# A Nanobody on Immunity Protein 50: Reading an Interface Edit by Edit

The surface covered here is a patch of β-strands bordered by loops. The strands offer aromatic and greasy side chains along with one arginine, while the loops are polar and carry several acidic residues. The target is Immunity protein 50 from *Flavobacterium terrigena*, and the binder is a nanobody, a single antibody domain that reaches its target mainly through three loops, CDR1 to CDR3. Every structure and every outcome below is computed; nothing was measured at the bench, and whether any of these designs really binds is unknown.

Target sequence: MLAPKNIGNSFYMIEEILNRYESFSDSLISKICYERSNQNDGKIEVFIRCMNAYNDYQFESIKLVLTDVIEFRLIENNPFSALVVNSALLIKQDDFIIIDFFPDIFNEGLKLNSESDFMIRAKGINYQVLK

Starting nanobody: QVQLVESGGGLVQAGGSLRLSCAASGITVSSYTMGWYRQAPGKERELVAGIFLRTGRSYYADSVKGRFTISRDNAKNTVYLQMNSLKPEDTAVYYCAARRIGYEEFDYWGQGTQVTVSS

Residues are numbered sequentially along each chain as shown.

In the starting model, CDR2 supplies Phe52, which lies against target Glu22, Ser25, Asp26 and Met51; Arg54, beside target Asn86; Arg57, in a salt bridge with target Glu22; and Tyr59, against target Tyr57. CDR3 supplies Arg99 and Glu104, which form salt bridges with target Asp26 and Arg49 and both touch target Phe59, and Ile101, against target Asp26 and Val84. In CDR1, Thr33 hydrogen-bonds to target Asp26. This design is the first template; an edited design replaces it only if it ranks higher.

## 1. I101Y + E104D

Both edits fall in CDR3, and together they are predicted to weaken binding. The template stays as it is. Ile101 had rested on target Asp26 and Val84, and Glu104 had paired with target Arg49 while touching Phe59. The model of the variant is too uncertain to show what replaces these contacts. Aspartate keeps the negative charge but is shorter than glutamate, which may cost some reach; the trial cannot say which edit matters more.

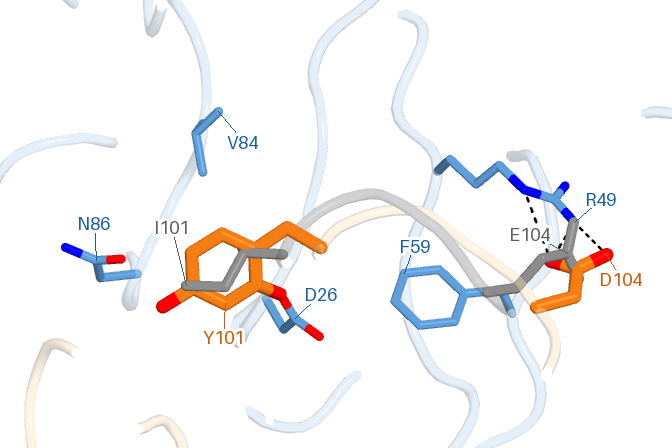
Close-up of I101Y + E104D, old side chains gray and new ones orange, with target Asp26, Arg49, Phe59, Val84 and Asn86 in blue. In every panel, a dashed line is a polar contact in that particular model; the discussion ignores those that don't recur across predictions.

## 2. L53S

This single edit in CDR2 ranks far higher than the template, and Ser53 is carried forward. Neither the old leucine nor the new serine holds a steady contact with the target. The one recorded change is elsewhere: binder Arg99 now also lies against target Asp26. That hardly accounts for so large a computed gain. A small polar side chain may simply suit this position better than a greasy one, but the contacts do not settle it.

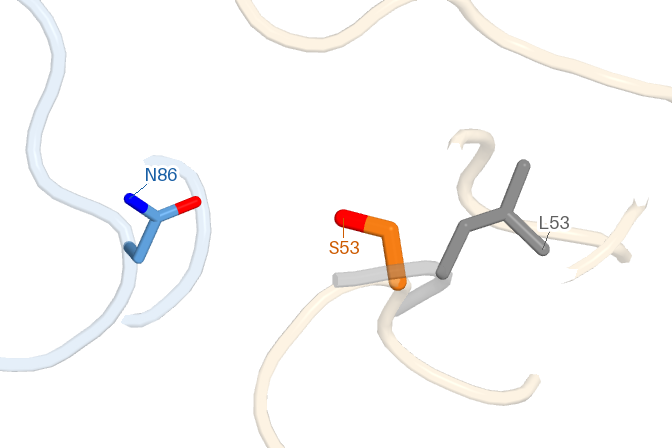
Close-up of L53S, with target Asn86 drawn.

## 3. Y59R + Y103S

One edit is in CDR2 and the other in CDR3; with both in place, predicted binding is greatly reduced, and the template is kept. Tyr59 had lain against target Met51 and Tyr57, whereas Tyr103 made only light contact with target Phe59 and Phe80. The variant's pose is not reliable enough to read. Losing an aromatic ring beside Met51 and Tyr57 is a plausible part of the cost, though the edits were not separated.

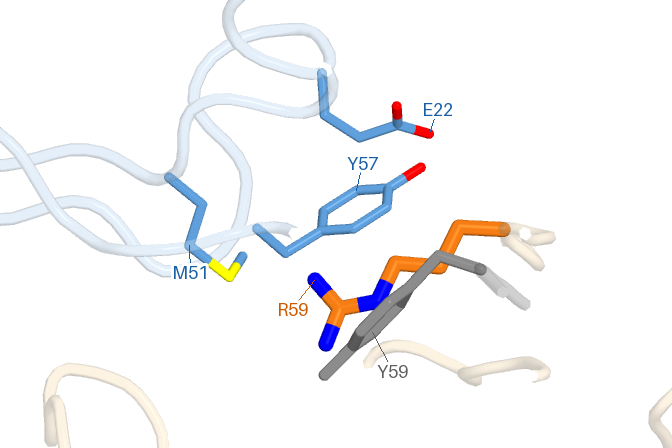
Close-up of Y59R, with target Glu22, Met51 and Tyr57 drawn.

## 4. R54F + E104D

Computed binding goes down with this pair, one edit in CDR2 and one in CDR3, so the template does not change. Phe54 still touches target Asn86, as Arg54 did. Asp104 keeps the salt bridge with target Arg49 but no longer reaches Phe59, as might be expected of a shorter side chain. Around them, Phe52 gains target Tyr57 and the backbone of Ser53 hydrogen-bonds to target Asp26, while Leu47, Tyr59 and Arg99 lose their contacts with target Tyr57, Met51 and Asp26, respectively.

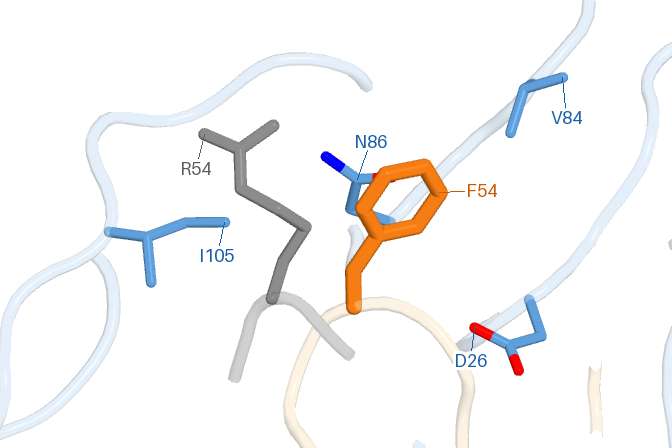
Close-up of R54F, with target Asp26, Val84, Asn86 and Ile105 drawn.

## 5. F52A

Cutting this CDR2 side chain back to a methyl group is predicted to weaken binding severely. The template keeps Phe52, which spans target Glu22, Ser25, Asp26 and Met51. No dependable pose emerges for the alanine variant. Because this edit stands alone, the predicted loss belongs to it, and the likely reason is size: alanine is too small to cover what the ring covered.

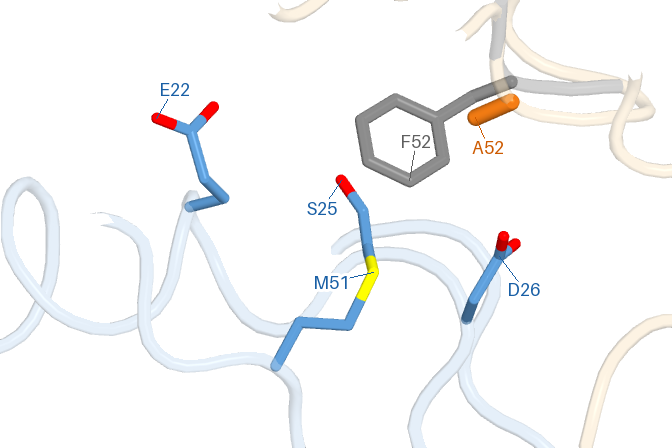
Close-up of F52A, with target Glu22, Ser25, Asp26 and Met51 drawn.

## 6. R54T + G102Y

This pair, in CDR2 and CDR3, ranks far lower than the template and is dropped. Yet the local contacts look respectable. Thr54 stays against target Asn86 and its side chain hydrogen-bonds to that residue's backbone; Tyr102 leans on target Val84, where Gly102 had only grazed Leu28 and Val84. Tyr59 loses target Met51, and Arg99 loses its packing with Asp26. These shifts resemble those of trial 4, which fared less badly, so the contacts do not explain the size of the drop.

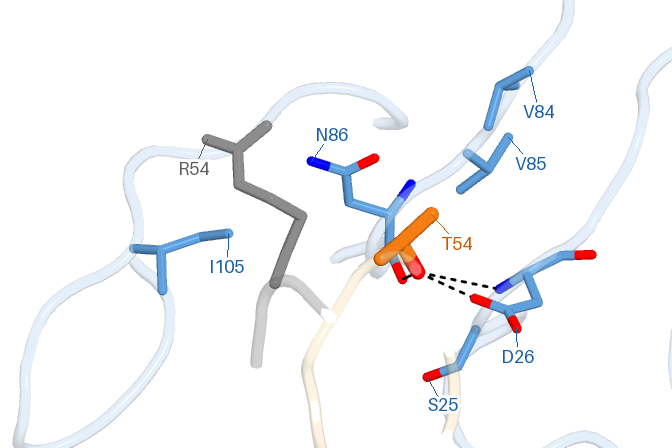
Close-up of R54T, with target Ser25, Asp26, Val84, Val85, Asn86 and Ile105 drawn.

## 7. I101P + Y103R

With these two CDR3 edits, predicted binding is improved, and both enter the template. In the template just before this trial, Ile101 touched target Val84 and Asn86; Pro101 sits against Asp26 instead. Arg103 makes only slight contact with target Phe59, much as Tyr103 did. Next door, the backbone of Gly102 now hydrogen-bonds to the backbone of target Asp26. Proline's rigidity may help hold the loop in place, but the gain belongs to the pair.

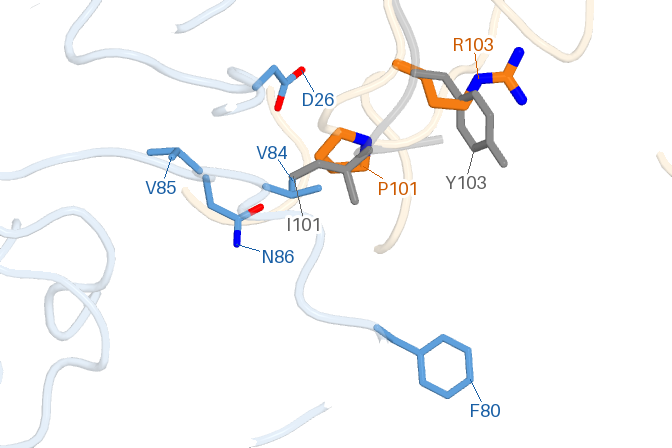
Close-up of I101P + Y103R, with target Asp26, Phe80, Val84, Val85 and Asn86 drawn.

## 8. R57K

Predicted binding is essentially unchanged by this CDR2 edit, and the template retains Arg57. Lysine forms the same salt bridge with target Glu22 that arginine did. The simplest inference is that a long, positively charged side chain is what counts here, whichever of the two supplies it.

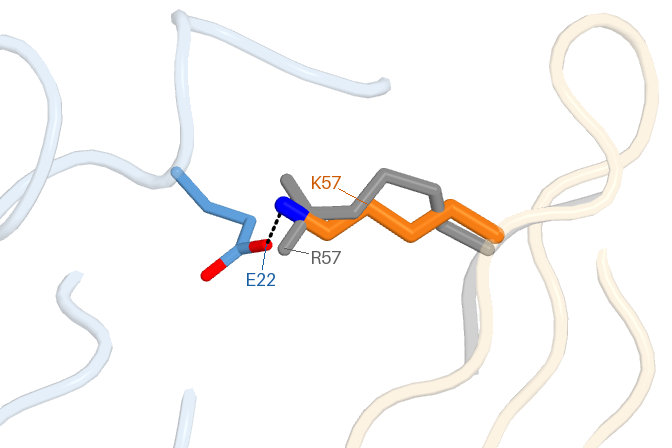
Close-up of R57K, with target Glu22 drawn.

## 9. Y59R + P101G

The combination, one edit in CDR2 and one in CDR3, is predicted to weaken binding by a wide margin; neither is kept. Arg59 still lies against target Met51 and Tyr57, just as Tyr59 did. Gly101, having no side chain, only brushes target Asp26 and Val84, where Pro101 had a firmer hold on Asp26. That lost contact may contribute, but the pair leaves the blame undivided.

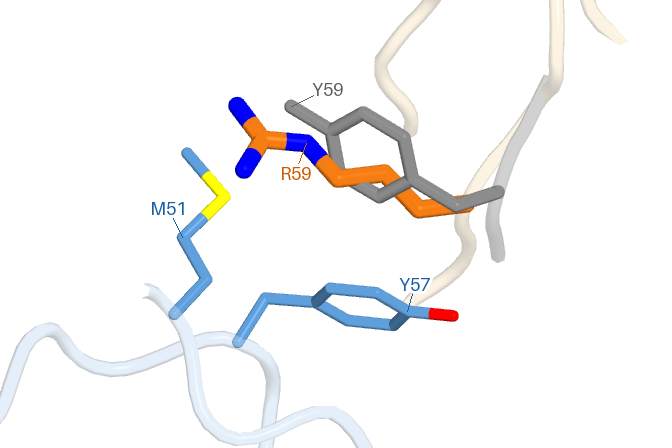
Close-up of Y59R, with target Met51 and Tyr57 drawn.

## 10. R54H + T55A

These neighboring CDR2 edits rank lower than the template, which therefore stands. His54 remains against target Asn86. Ala55 makes only a faint contact with target Ile105, which Thr55 had covered more fully, a natural result of a smaller side chain. Arg57 picks up a hydrogen bond to target Ser87, but this does not rescue the computed ranking.

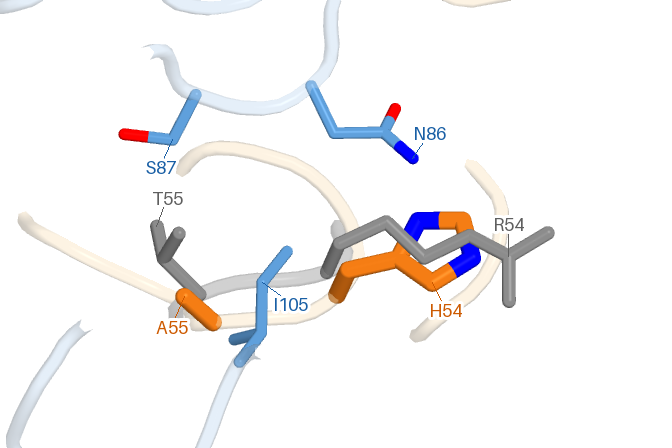
Close-up of R54H + T55A, with target Asn86, Ser87 and Ile105 drawn.

## 11. T33N + R99H

Computed binding goes down sharply with this pair, in CDR1 and CDR3, and the template is left alone. Both original residues faced target Asp26: Thr33 through a hydrogen bond, and Arg99 through a salt bridge, with further contact to Phe59. The variant gives no trustworthy pose. Histidine is usually uncharged at neutral pH, so a weaker attraction to Asp26 is one possible factor.

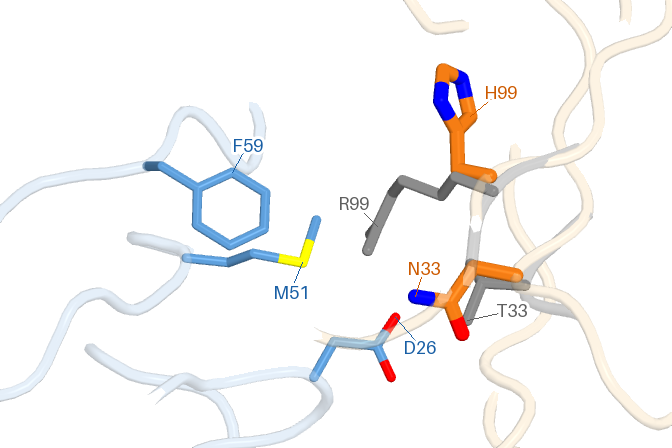
Close-up of T33N + R99H, the variant laid onto the earlier design's pose, with target Asp26, Met51 and Phe59 drawn.

## 12. T33G + T55V

The two edits, in CDR1 and CDR2, are together predicted to strengthen binding, and the template takes up both. Gly33 gives up the hydrogen bond to target Asp26 and keeps only a light touch. Val55 stays against target Ile105, where a greasier side chain of similar size plausibly fits well. Ser53 now hydrogen-bonds to Asp26 through both backbone and side chain, and Pro101 adds target Val84. Arg99 loses its salt bridge and packing with Asp26 but keeps Phe59.

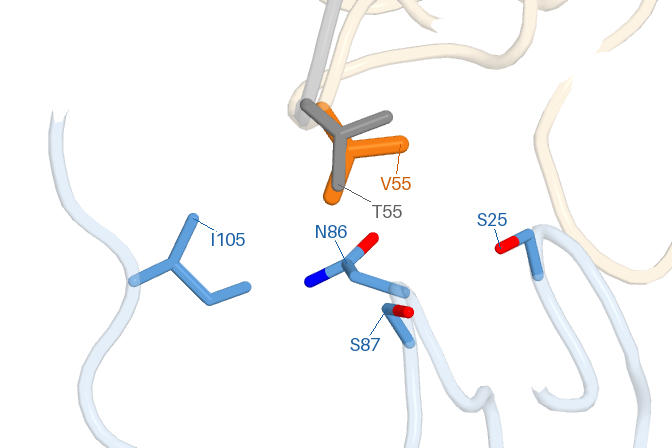
Close-up of T55V, with target Ser25, Asn86, Ser87 and Ile105 drawn.

## 13. Y59N + G102R

One edit in CDR2 and one in CDR3 leave this variant ranked far lower, and the template holds. Tyr59 had been lying against target Tyr57, and Gly102 had been sharing a backbone-to-backbone hydrogen bond with target Asp26. The new pose is too uncertain to interpret. Asparagine lacks the aromatic ring that faced Tyr57, which may account for part of the predicted loss.

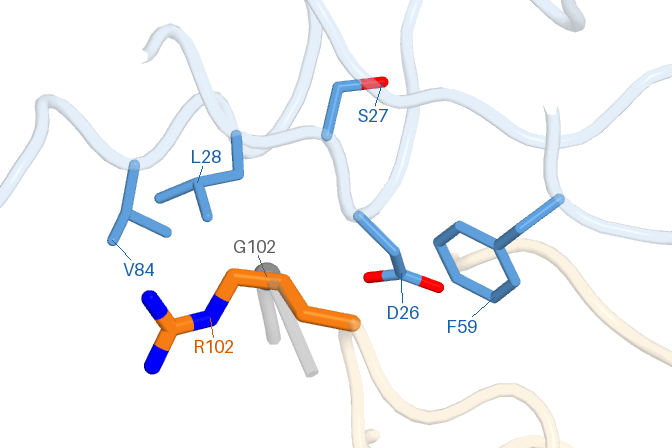
Close-up of G102R, with target Asp26, Ser27, Leu28, Phe59 and Val84 drawn.

## 14. P101Y

On its own, this CDR3 edit is predicted to weaken binding, and Pro101 stays in the template. Tyr101 keeps target Val84 and gains Asn86, including a hydrogen bond, but leaves Asp26. Gly102 loses its backbone hydrogen bond to Asp26, and Arg99 trades target Phe59 for Met51. One strain eases, as binder Asp62 no longer sits near the like-charged target Asp56. The bulkier side chain seems to cost more around it than it gains.

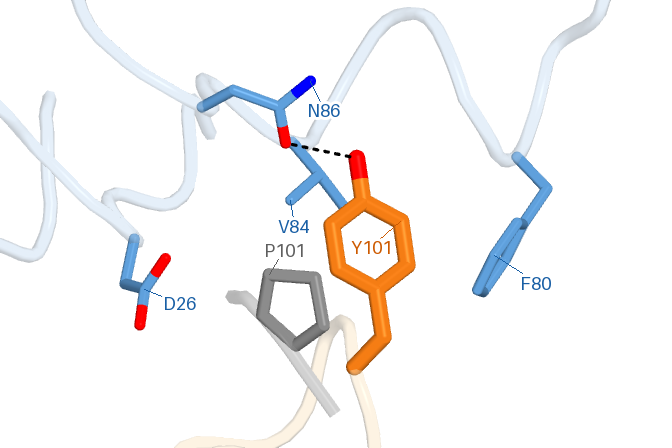
Close-up of P101Y, with target Asp26, Phe80, Val84 and Asn86 drawn.

## 15. S53G + E104G

Removing both side chains, one in CDR2 and one in CDR3, leaves predicted binding greatly reduced; the template is retained. Ser53 had hydrogen-bonded to target Asp26, and Glu104 had held its salt bridge with target Arg49 while touching Phe59. No firm pose is available for the variant. Glycine can supply neither the hydroxyl nor the negative charge, so either loss, or both, could matter.

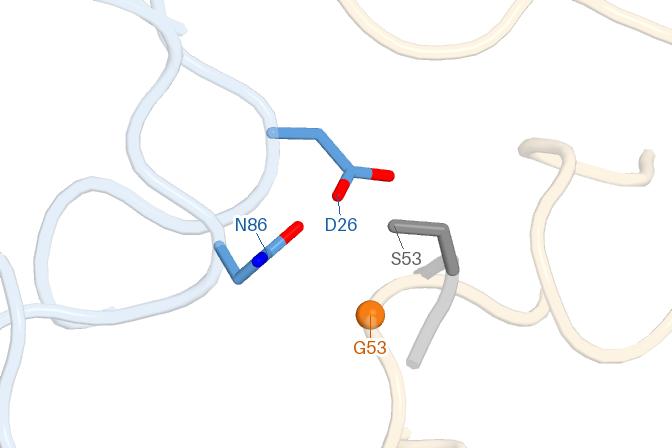
Close-up of S53G, the variant laid onto the earlier design's pose, with target Asp26 and Asn86 drawn.

## 16. F52L

This CDR2 edit ranks far lower than the template, which keeps Phe52. Leu52 still touches target Asp26 and Met51 but lets go of Glu22 and Ser25. Contacts from Leu47 to target Tyr57, Val55 to Ile105 and Pro101 to Val84 also disappear. Leucine is greasy but not aromatic, and it appears unable to cover the same area as the phenylalanine ring.

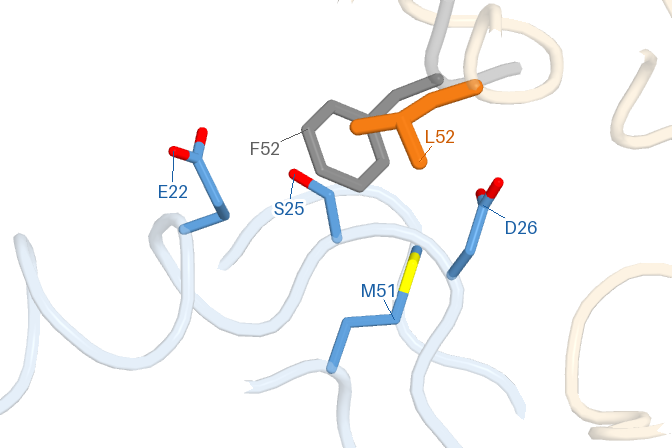
Close-up of F52L, with target Glu22, Ser25, Asp26 and Met51 drawn.

## The design that ranks highest

The best design is the template left by trial 12, which carries T33G + L53S + T55V + I101P + Y103R. It ranks far higher than the starting nanobody, and its modelled interface is confident.

Final nanobody: QVQLVESGGGLVQAGGSLRLSCAASGITVSSYGMGWYRQAPGKERELVAGIFSRVGRSYYADSVKGRFTISRDNAKNTVYLQMNSLKPEDTAVYYCAARRPGREEFDYWGQGTQVTVSS

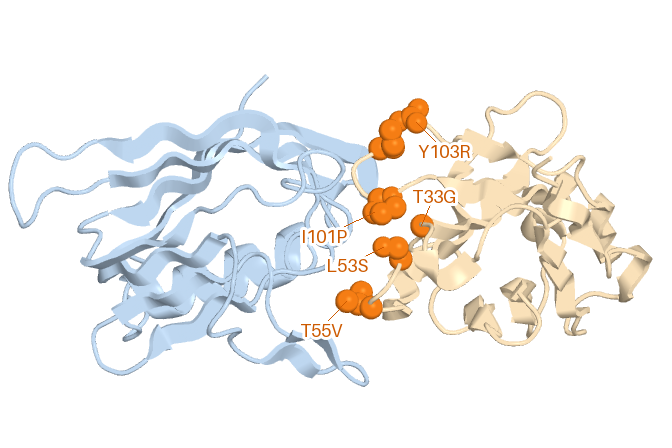
The whole final complex, target pale blue and binder pale orange, with the side chains that differ from the start shown as orange spheres.

## What this target wants from a binder

The predictions favor an aromatic side chain at position 52, over target Glu22, Ser25, Asp26 and Met51. This is the firmest lesson, since alanine and leucine each failed badly alone. Position 57 wants a long positive charge for target Glu22, and arginine and lysine serve equally well. Position 53 favors small, polar serine over leucine; glycine fell only alongside another edit.

In CDR3, proline at 101 is favored over tyrosine, while its advantage over isoleucine was seen only together with Y103R. Glutamate at 104 suits target Arg49 and Phe59, and tyrosine at 59 suits target Tyr57, but every replacement of either came with a partner, so both lessons are tentative. The same caution covers keeping arginine at 54 and 99, keeping glycine at 102, and placing valine at 55 against target Ile105.

What to avoid, on these predictions, is shrinking the residue at 52 or putting bulk at 101. Nor is a new local contact a promise of better predicted binding: trials 6 and 14 each gained a hydrogen bond to target Asn86 and still ranked lower.